# Tuning a minibinder against a Burkholderia hydrolase

The target was an SGNH/GDSL hydrolase family protein from the Burkholderia cepacia complex.

Target sequence: MKKILLLASTLIASPAFAALPDCYIYGDSIAQGVSQYLPHCRSNTQVGISSKGAMDKFGFETKAKEKAVIVSLGSNDSNPKQTVSILRDIITRAHASGAQKVFLILPAEQGRHDTIKKSLEGRATLLPIRKLSTDNIHPTEKGYQDLANQVKKS

Starting binder sequence: QDYAGLSPKERRLAELKAELEEILRQASEVWEEQVAAGGNDEALEAEIQRLIAEAGRVFDEIEAVEQ

Backbone model:
Amino acid sequence: MKKILLLASTLIASPAFAALPDCYIYGDSIAQGVSQYLPHCRSNTQVGISSKGAMDKFGFETKAKEKAVIVSLGSNDSNPKQTVSILRDIITRAHASGAQKVFLILPAEQGRHDTIKKSLEGRATLLPIRKLSTDNIHPTEKGYQDLANQVKKS
Amino acid sequence: QDYAGLSPKERRLAELKAELEEILRQASEVWEEQVAAGGNDEALEAEIQRLIAEAGRVFDEIEAVEQ
Repeated sequence: MKKILLLASTLIASPAFAALPDCYIYGDSIAQGVSQYLPHCRSNTQVGISSKGAMDKFGFETKAKEKAVIVSLGSNDSNPKQTVSILRDIITRAHASGAQKVFLILPAEQGRHDTIKKSLEGRATLLPIRKLSTDNIHPTEKGYQDLANQVKKS
Repeated sequence: QDYAGLSPKERRLAELKAELEEILRQASEVWEEQVAAGGNDEALEAEIQRLIAEAGRVFDEIEAVEQ
């Protein structure tokens, strides 16, 4: 597990632009990294959060205009059966609330990658991490940009 | 393991990253054992939790050294 402090700009311009987001980013530090490259998406992210932790802390609810949901979870989980069950529940809730596209970022760690891929392919659009940092957990900055670009192009 | 020409800081970072890589390898192995056990083995679950905590500690130390 990587606890990246993404040093987001601490000087946020105050003018609020009231465009409703059409995307929702949900999950752990990898989701948080992607959110820096999709800044208009609504997000619920926390470094080090497990799938159960995310559901306990944030719940899961999309808003009517959010047609895309982007999820990264599993890297901090300790029970594969629970991981699959929660991710399936999230995907089901997203589609039931009107999401047209659900993206699921596959953890880089092989066991979690394979568990999630086998269990959830066909239920969501699976995004592998293609540019991995030297910690073998997190994308590089170009890896985060790549994931965000895959979402934008869909 | 080629540390030739590395400063003490660079050597420490390389050692920490190697430690993290080994922790992650072990975590993957235990996860696959838990998959084979159907997610029902409490000892394997506890071991995965321990490895996650250990990885977090090593990651925090890497960040501290990089500062």

All structures and binding outcomes here were computed from modeled complexes, not measured.

## The first helix and the connecting loop

The first round paired K17→L in the binder's first helix with N40→D in its loop. K17 had hydrogen-bonded to target T134, and N40 to target K81. With both swaps, the complex was predicted to form more readily, and the variant became the running best. L17 packed against T134 and D40 formed a salt bridge with K81, although a few contacts elsewhere disappeared. Either swap could have supplied the gain.

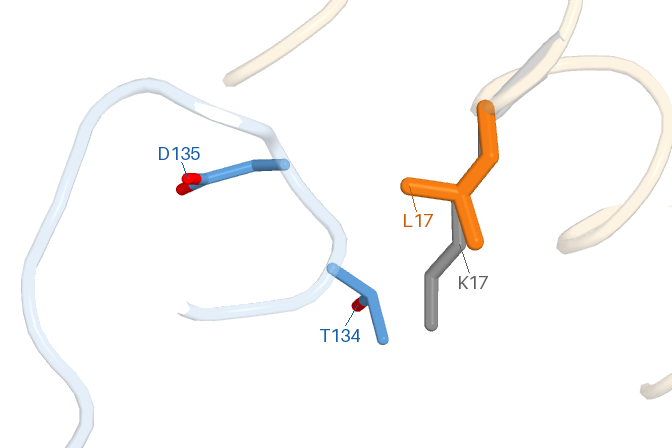
K17→L beside target T134 and D135, with the old side chain gray, the new one orange and target residues blue. Throughout, dashed lines are the polar contacts of just the one model drawn; the discussion ignores those that don't recur across predictions.

Next came W31→R. The binder's tryptophan had lain against target D77, S78, P80, G111, R112 and T115, hydrogen-bonding to T115 and the G111 backbone. The model estimated that the swap greatly diminished binding. No reliable pose emerged. Arginine probably could not replace the broad ring, and it would bring positive charge near R112.

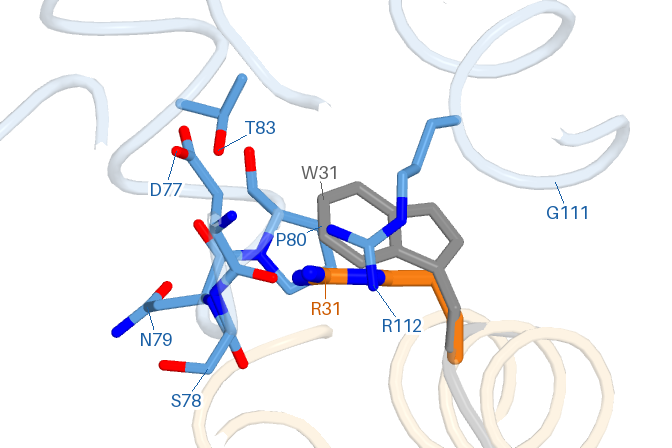
W31→R laid onto the earlier pose, with target D77, S78, P80, G111 and R112.

D40→F replaced the binder's salt-bridge partner for target K81. This variant was expected to fall short of the running best. F40 still packed on K81, but a bulky, oily ring may have been a poor match for that charged neighbor.

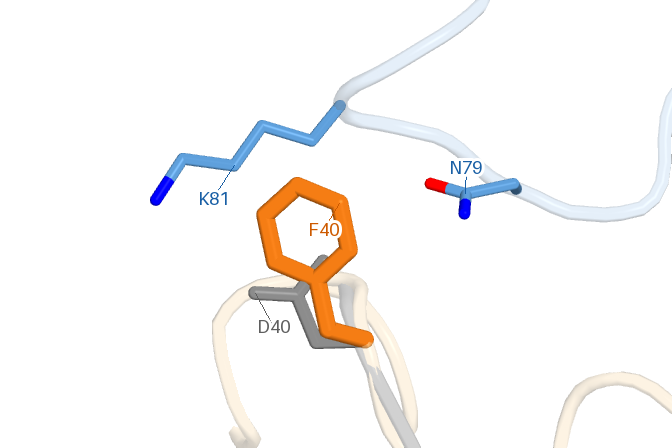
D40→F beside target N79 and K81.

## Along the two helices

The following round combined Q34→E and I52→R, at binder positions that had packed on target P80 and N76, respectively. The mutant was predicted to bind about as avidly as the running best, and was not kept. Both contacts persisted, but R52 sat near the like charge of target R112, and hydrogen bonds from binder S28 and E45 were lost. Those apparent costs had little net effect.

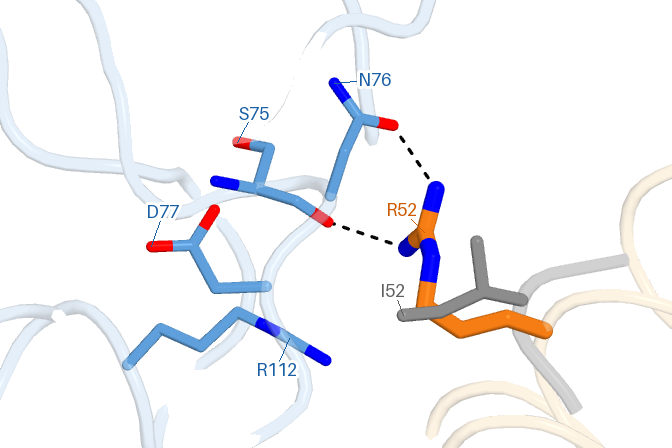
I52→R beside target N76, D77 and R112.

S28→R changed a small binder residue that had touched target E109 and hydrogen-bonded to both it and the G111 backbone. Modeled affinity sank far below the running best. The binder could not be placed with confidence. Although arginine might seem a natural partner for E109, the site probably had room only for a short side chain.

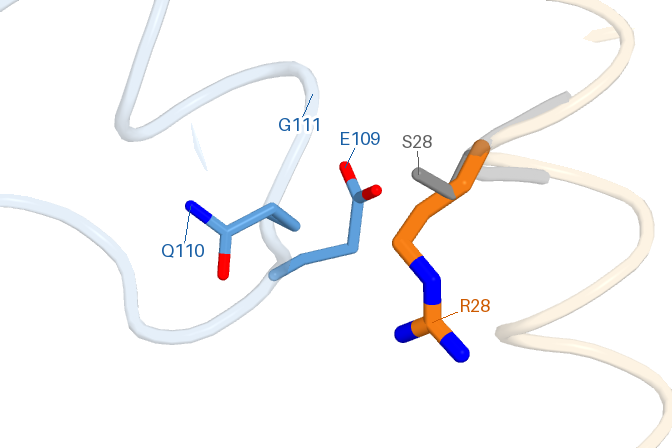
S28→R laid onto the earlier pose, with target E109, Q110 and G111.

E32→K reversed the charge of a binder residue that had only grazed target G111. The complex was predicted to form about as readily as before, so the swap was left behind. K32 packed on G111 but made no salt bridge, suggesting that positive charge alone offered little here.

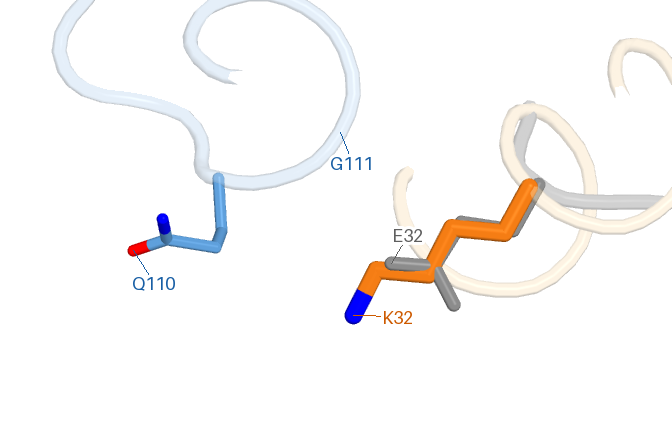
E32→K beside target Q110 and G111.

## Around target residues 78 to 81

G39→R put a long side chain into the binder's loop, where glycine had brushed target N79, P80 and K81. The model estimated a large loss of binding. It found no dependable pose. The loop may have needed glycine's flexibility, or arginine may have crowded the target and repelled K81.

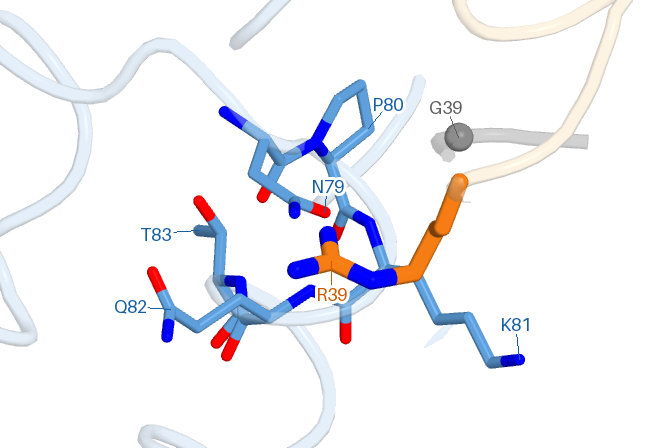
G39→R laid onto the earlier pose, with target N79, P80 and K81.

E45→I and Q49→V then replaced two residues of the binder's second helix, each of which had packed on and hydrogen-bonded to target S78. The variant was expected to roughly equal the running best, which stayed in place. I45 packed on target N79, V49 hardly reached S78, and binder L17 gained contact with target D135. The hydrogen bonds to S78 therefore seemed dispensable.

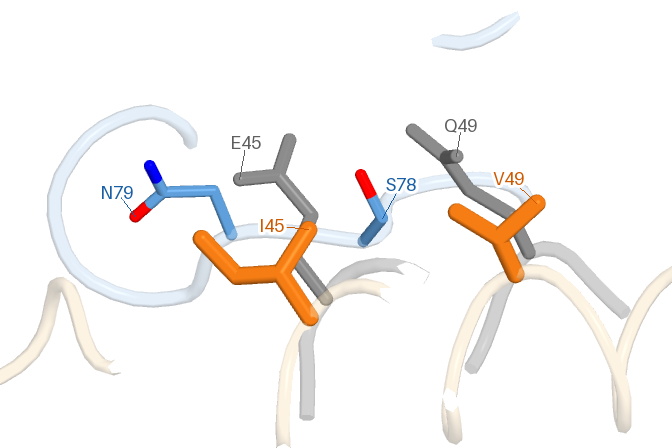
E45→I and Q49→V beside target S78 and N79.

W31→Q returned to the binder tryptophan spanning the target's S78 loop and G111 helix. This mutant was predicted to bind far less avidly than the running best. Again, no pose was convincing. Glutamine can donate hydrogen bonds, so the loss pointed to the importance of the ring's size and shape.

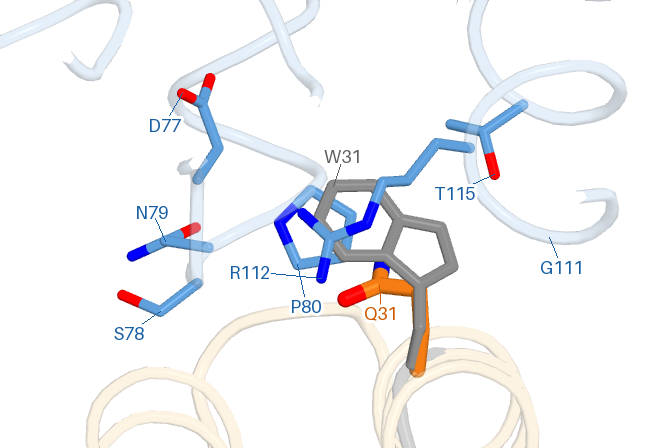
W31→Q laid onto the earlier pose, with target S78, P80, G111, R112 and T115.

Another round joined E21→F with E45→L. Binder E21 had scarcely met target N136, while E45 had packed on and hydrogen-bonded to S78. Computed affinity dropped below the running best. F21 packed on target T134, D135 and N136, and L45 on S78 and N79, while binder I52 lost contact with target N76. Oily groups may have suited these polar loops poorly, but neither swap could be blamed alone.

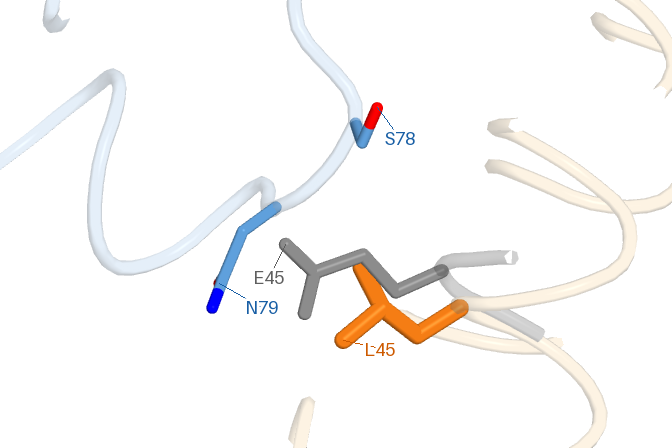
E45→L beside target S78 and N79.

## Facing target residues 109 to 115

E32→Y revisited the binder glutamate that had just skimmed target G111. The complex was predicted to form more readily, and this variant became the running best. Y32 packed on target G111 and D114 and hydrogen-bonded to D114 and the Q110 backbone. Backbone hydrogen bonds from binder S28 to target E109 and from binder G39 to target N79 also returned. Tyrosine probably offered a combination of flat surface and hydrogen bonding that neither glutamate nor lysine had achieved.

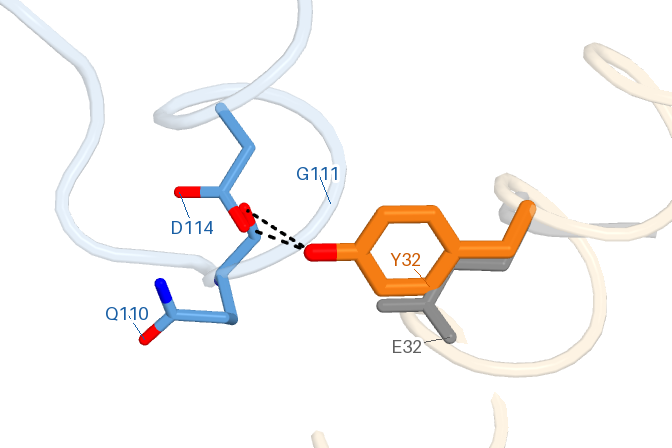
E32→Y beside target Q110, G111 and D114.

A27→H enlarged a binder residue that had lightly touched target E109 and R112. The model estimated that binding was sharply diminished. No trustworthy pose remained. Alanine's sparse contacts probably concealed a gap too narrow for a ring.

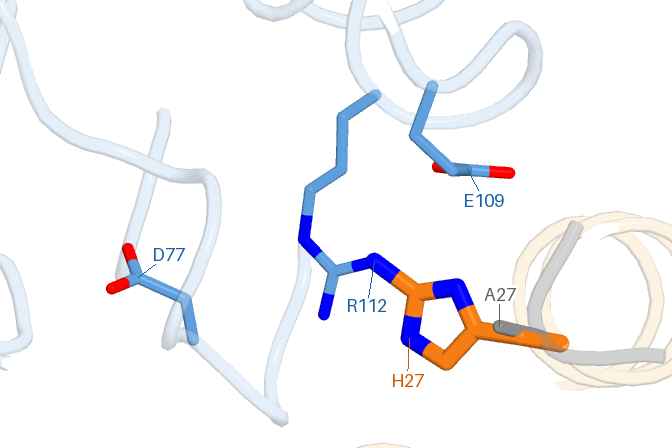
A27→H laid onto the earlier pose, with target D77, E109 and R112.

## The second helix against target S78

I48→L changed the branching of a binder side chain that had packed on target S78. The variant was expected to fall far short of the running best. L48 still touched S78, but binder S28 lost its backbone hydrogen bond to target E109, and Y32 stopped packing on target D114. Leucine's shape may have nudged the helices out of position, though these small changes did not explain so large a drop.

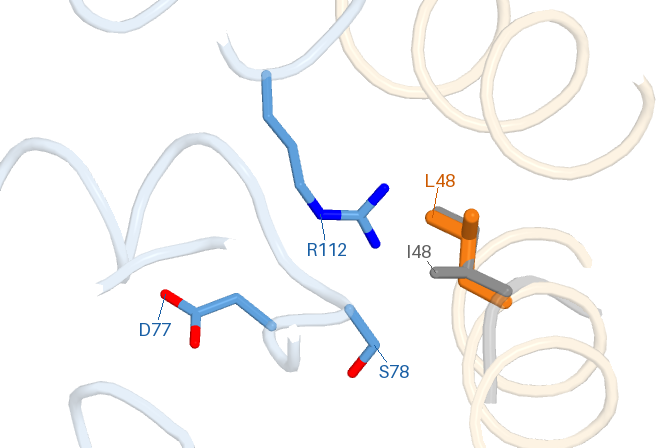
I48→L beside target D77, S78 and R112.

I48→A instead shortened the same isoleucine next to target S78. This mutant was predicted to bind more avidly, and it became the running best. A48 kept the S78 contact. Binder W31 regained packing on target N79, Q34 hydrogen-bonded to the S78 backbone, and E45 hydrogen-bonded to N79, while Q49 let go of S78 and G39 lost its bond to N79. Together with the leucine result, this suggested a tight spot where a smaller side chain let the target loop settle in.

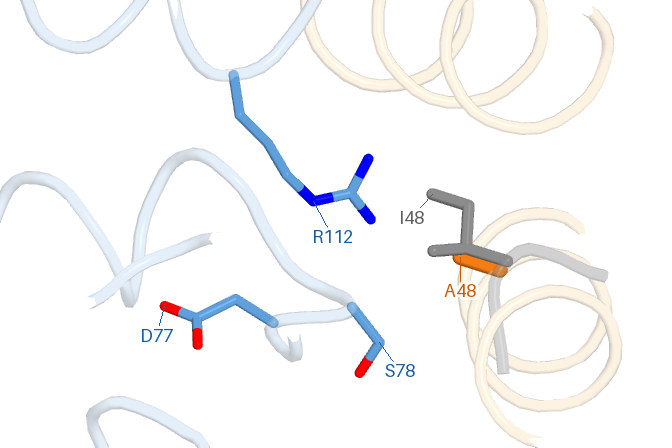
I48→A beside target D77, S78 and R112.

## The center of the interface and the loop beside it

W31→Q was then combined with I52→R. Binder W31 had bridged the target's S78 loop and G111 helix, and I52 had packed on target N76, D77 and S78. Predicted affinity fell far below the running best. The binder adopted a different pose, with Q31 hydrogen-bonding to target S29, Q32 and Y144, and R52 to target S35, L38 and C41. Since W31→Q had been damaging alone, losing the ring was the likelier cause.

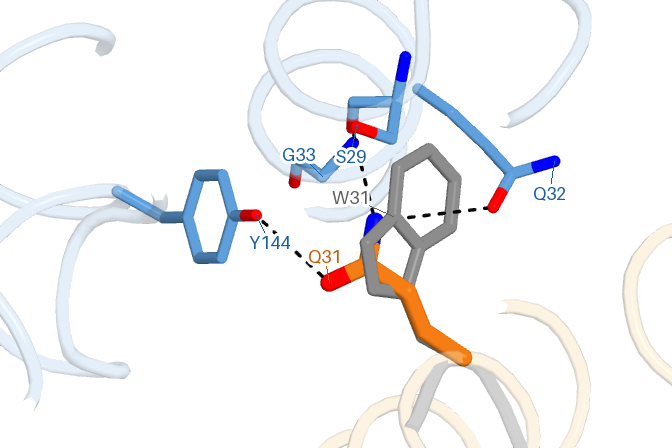
W31→Q with the old binder laid onto the new pose, beside target S29, Q32, G33 and Y144.

D40→S removed the binder carboxylate that had paired with target K81. The complex was predicted to form about as readily, and D40 was retained. S40 made no lasting target contact, but the backbone of binder G38 gained a hydrogen bond to K81. The salt bridge thus appeared replaceable, and phenylalanine's earlier cost may have come from its bulk or oiliness.

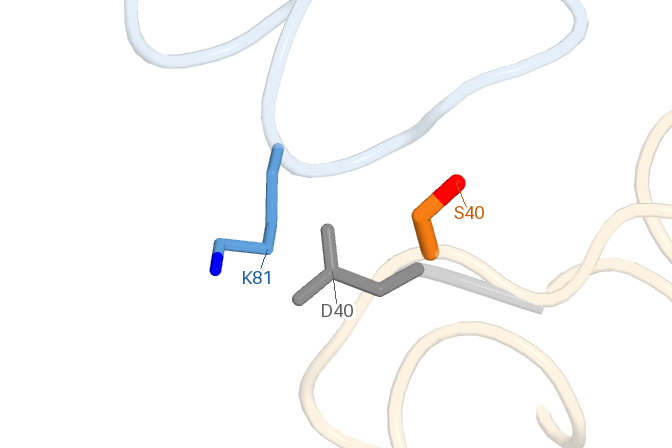
D40→S beside target K81.

W31→L came with I52→R, again replacing the binder's bridging tryptophan and the isoleucine against target N76, D77 and S78. The model estimated that the pair diminished binding. The pose again shifted, with L31 on target Q32 and Y144 and R52 around target S35 and P39. Leucine's hydrophobicity apparently could not hold the original site, although the accompanying swap was not separated from it.

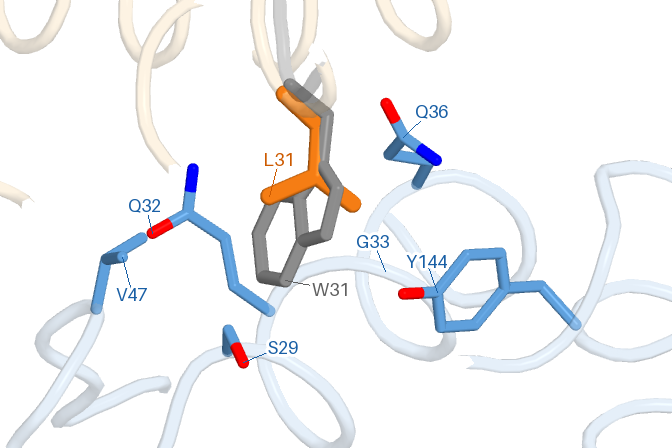
W31→L with the old binder laid onto the new pose, beside target Q32, Q36, V47 and Y144.

## What the target wants from a binder

The best design carried K17→L, E32→Y, N40→D and I48→A. It was predicted to bind far better than the starting binder, with a confidently modeled interface.

Final binder sequence: QDYAGLSPKERRLAELLAELEEILRQASEVWYEQVAAGGDDEALEAEAQRLIAEAGRVFDEIEAVEQ

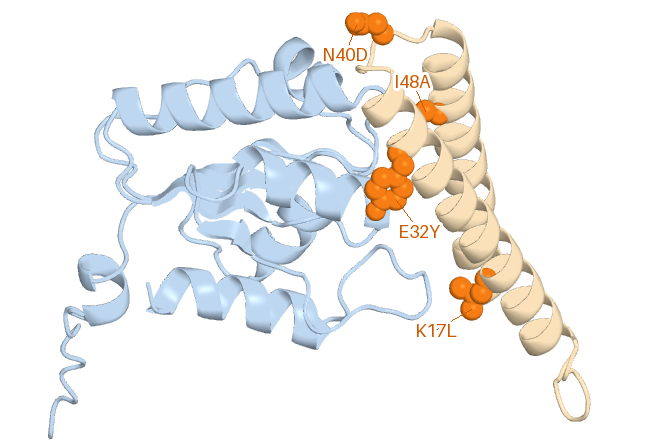
The final complex, with the target pale blue, the binder pale orange and the side chains that differ from the start as orange spheres.

The predictions favored an interface built around binder W31, spanning the target's D77–P80 loop and G111–T115 helix. Beside it, they favored tyrosine at 32 to engage target Q110 and D114, and serine at 28 for target E109 and G111. Small residues were preferred at binder positions 27, 39 and 48, and either aspartate or serine served at 40, near target K81.

Binder L17, L20 and L24 covered target T134–I137, V35 met P80, I52 lay on N76–S78, and F59 touched H138, though none was tested singly. Binder positions 34, 45, 49 and 52 tolerated certain paired swaps without gain.

The predictions argued against replacing W31, putting large side chains at 27, 28 or 39, and using phenylalanine at 40 or leucine at 48. Overall, they favored well-placed aromatic rings with small neighbors over simply adding bulk or charge.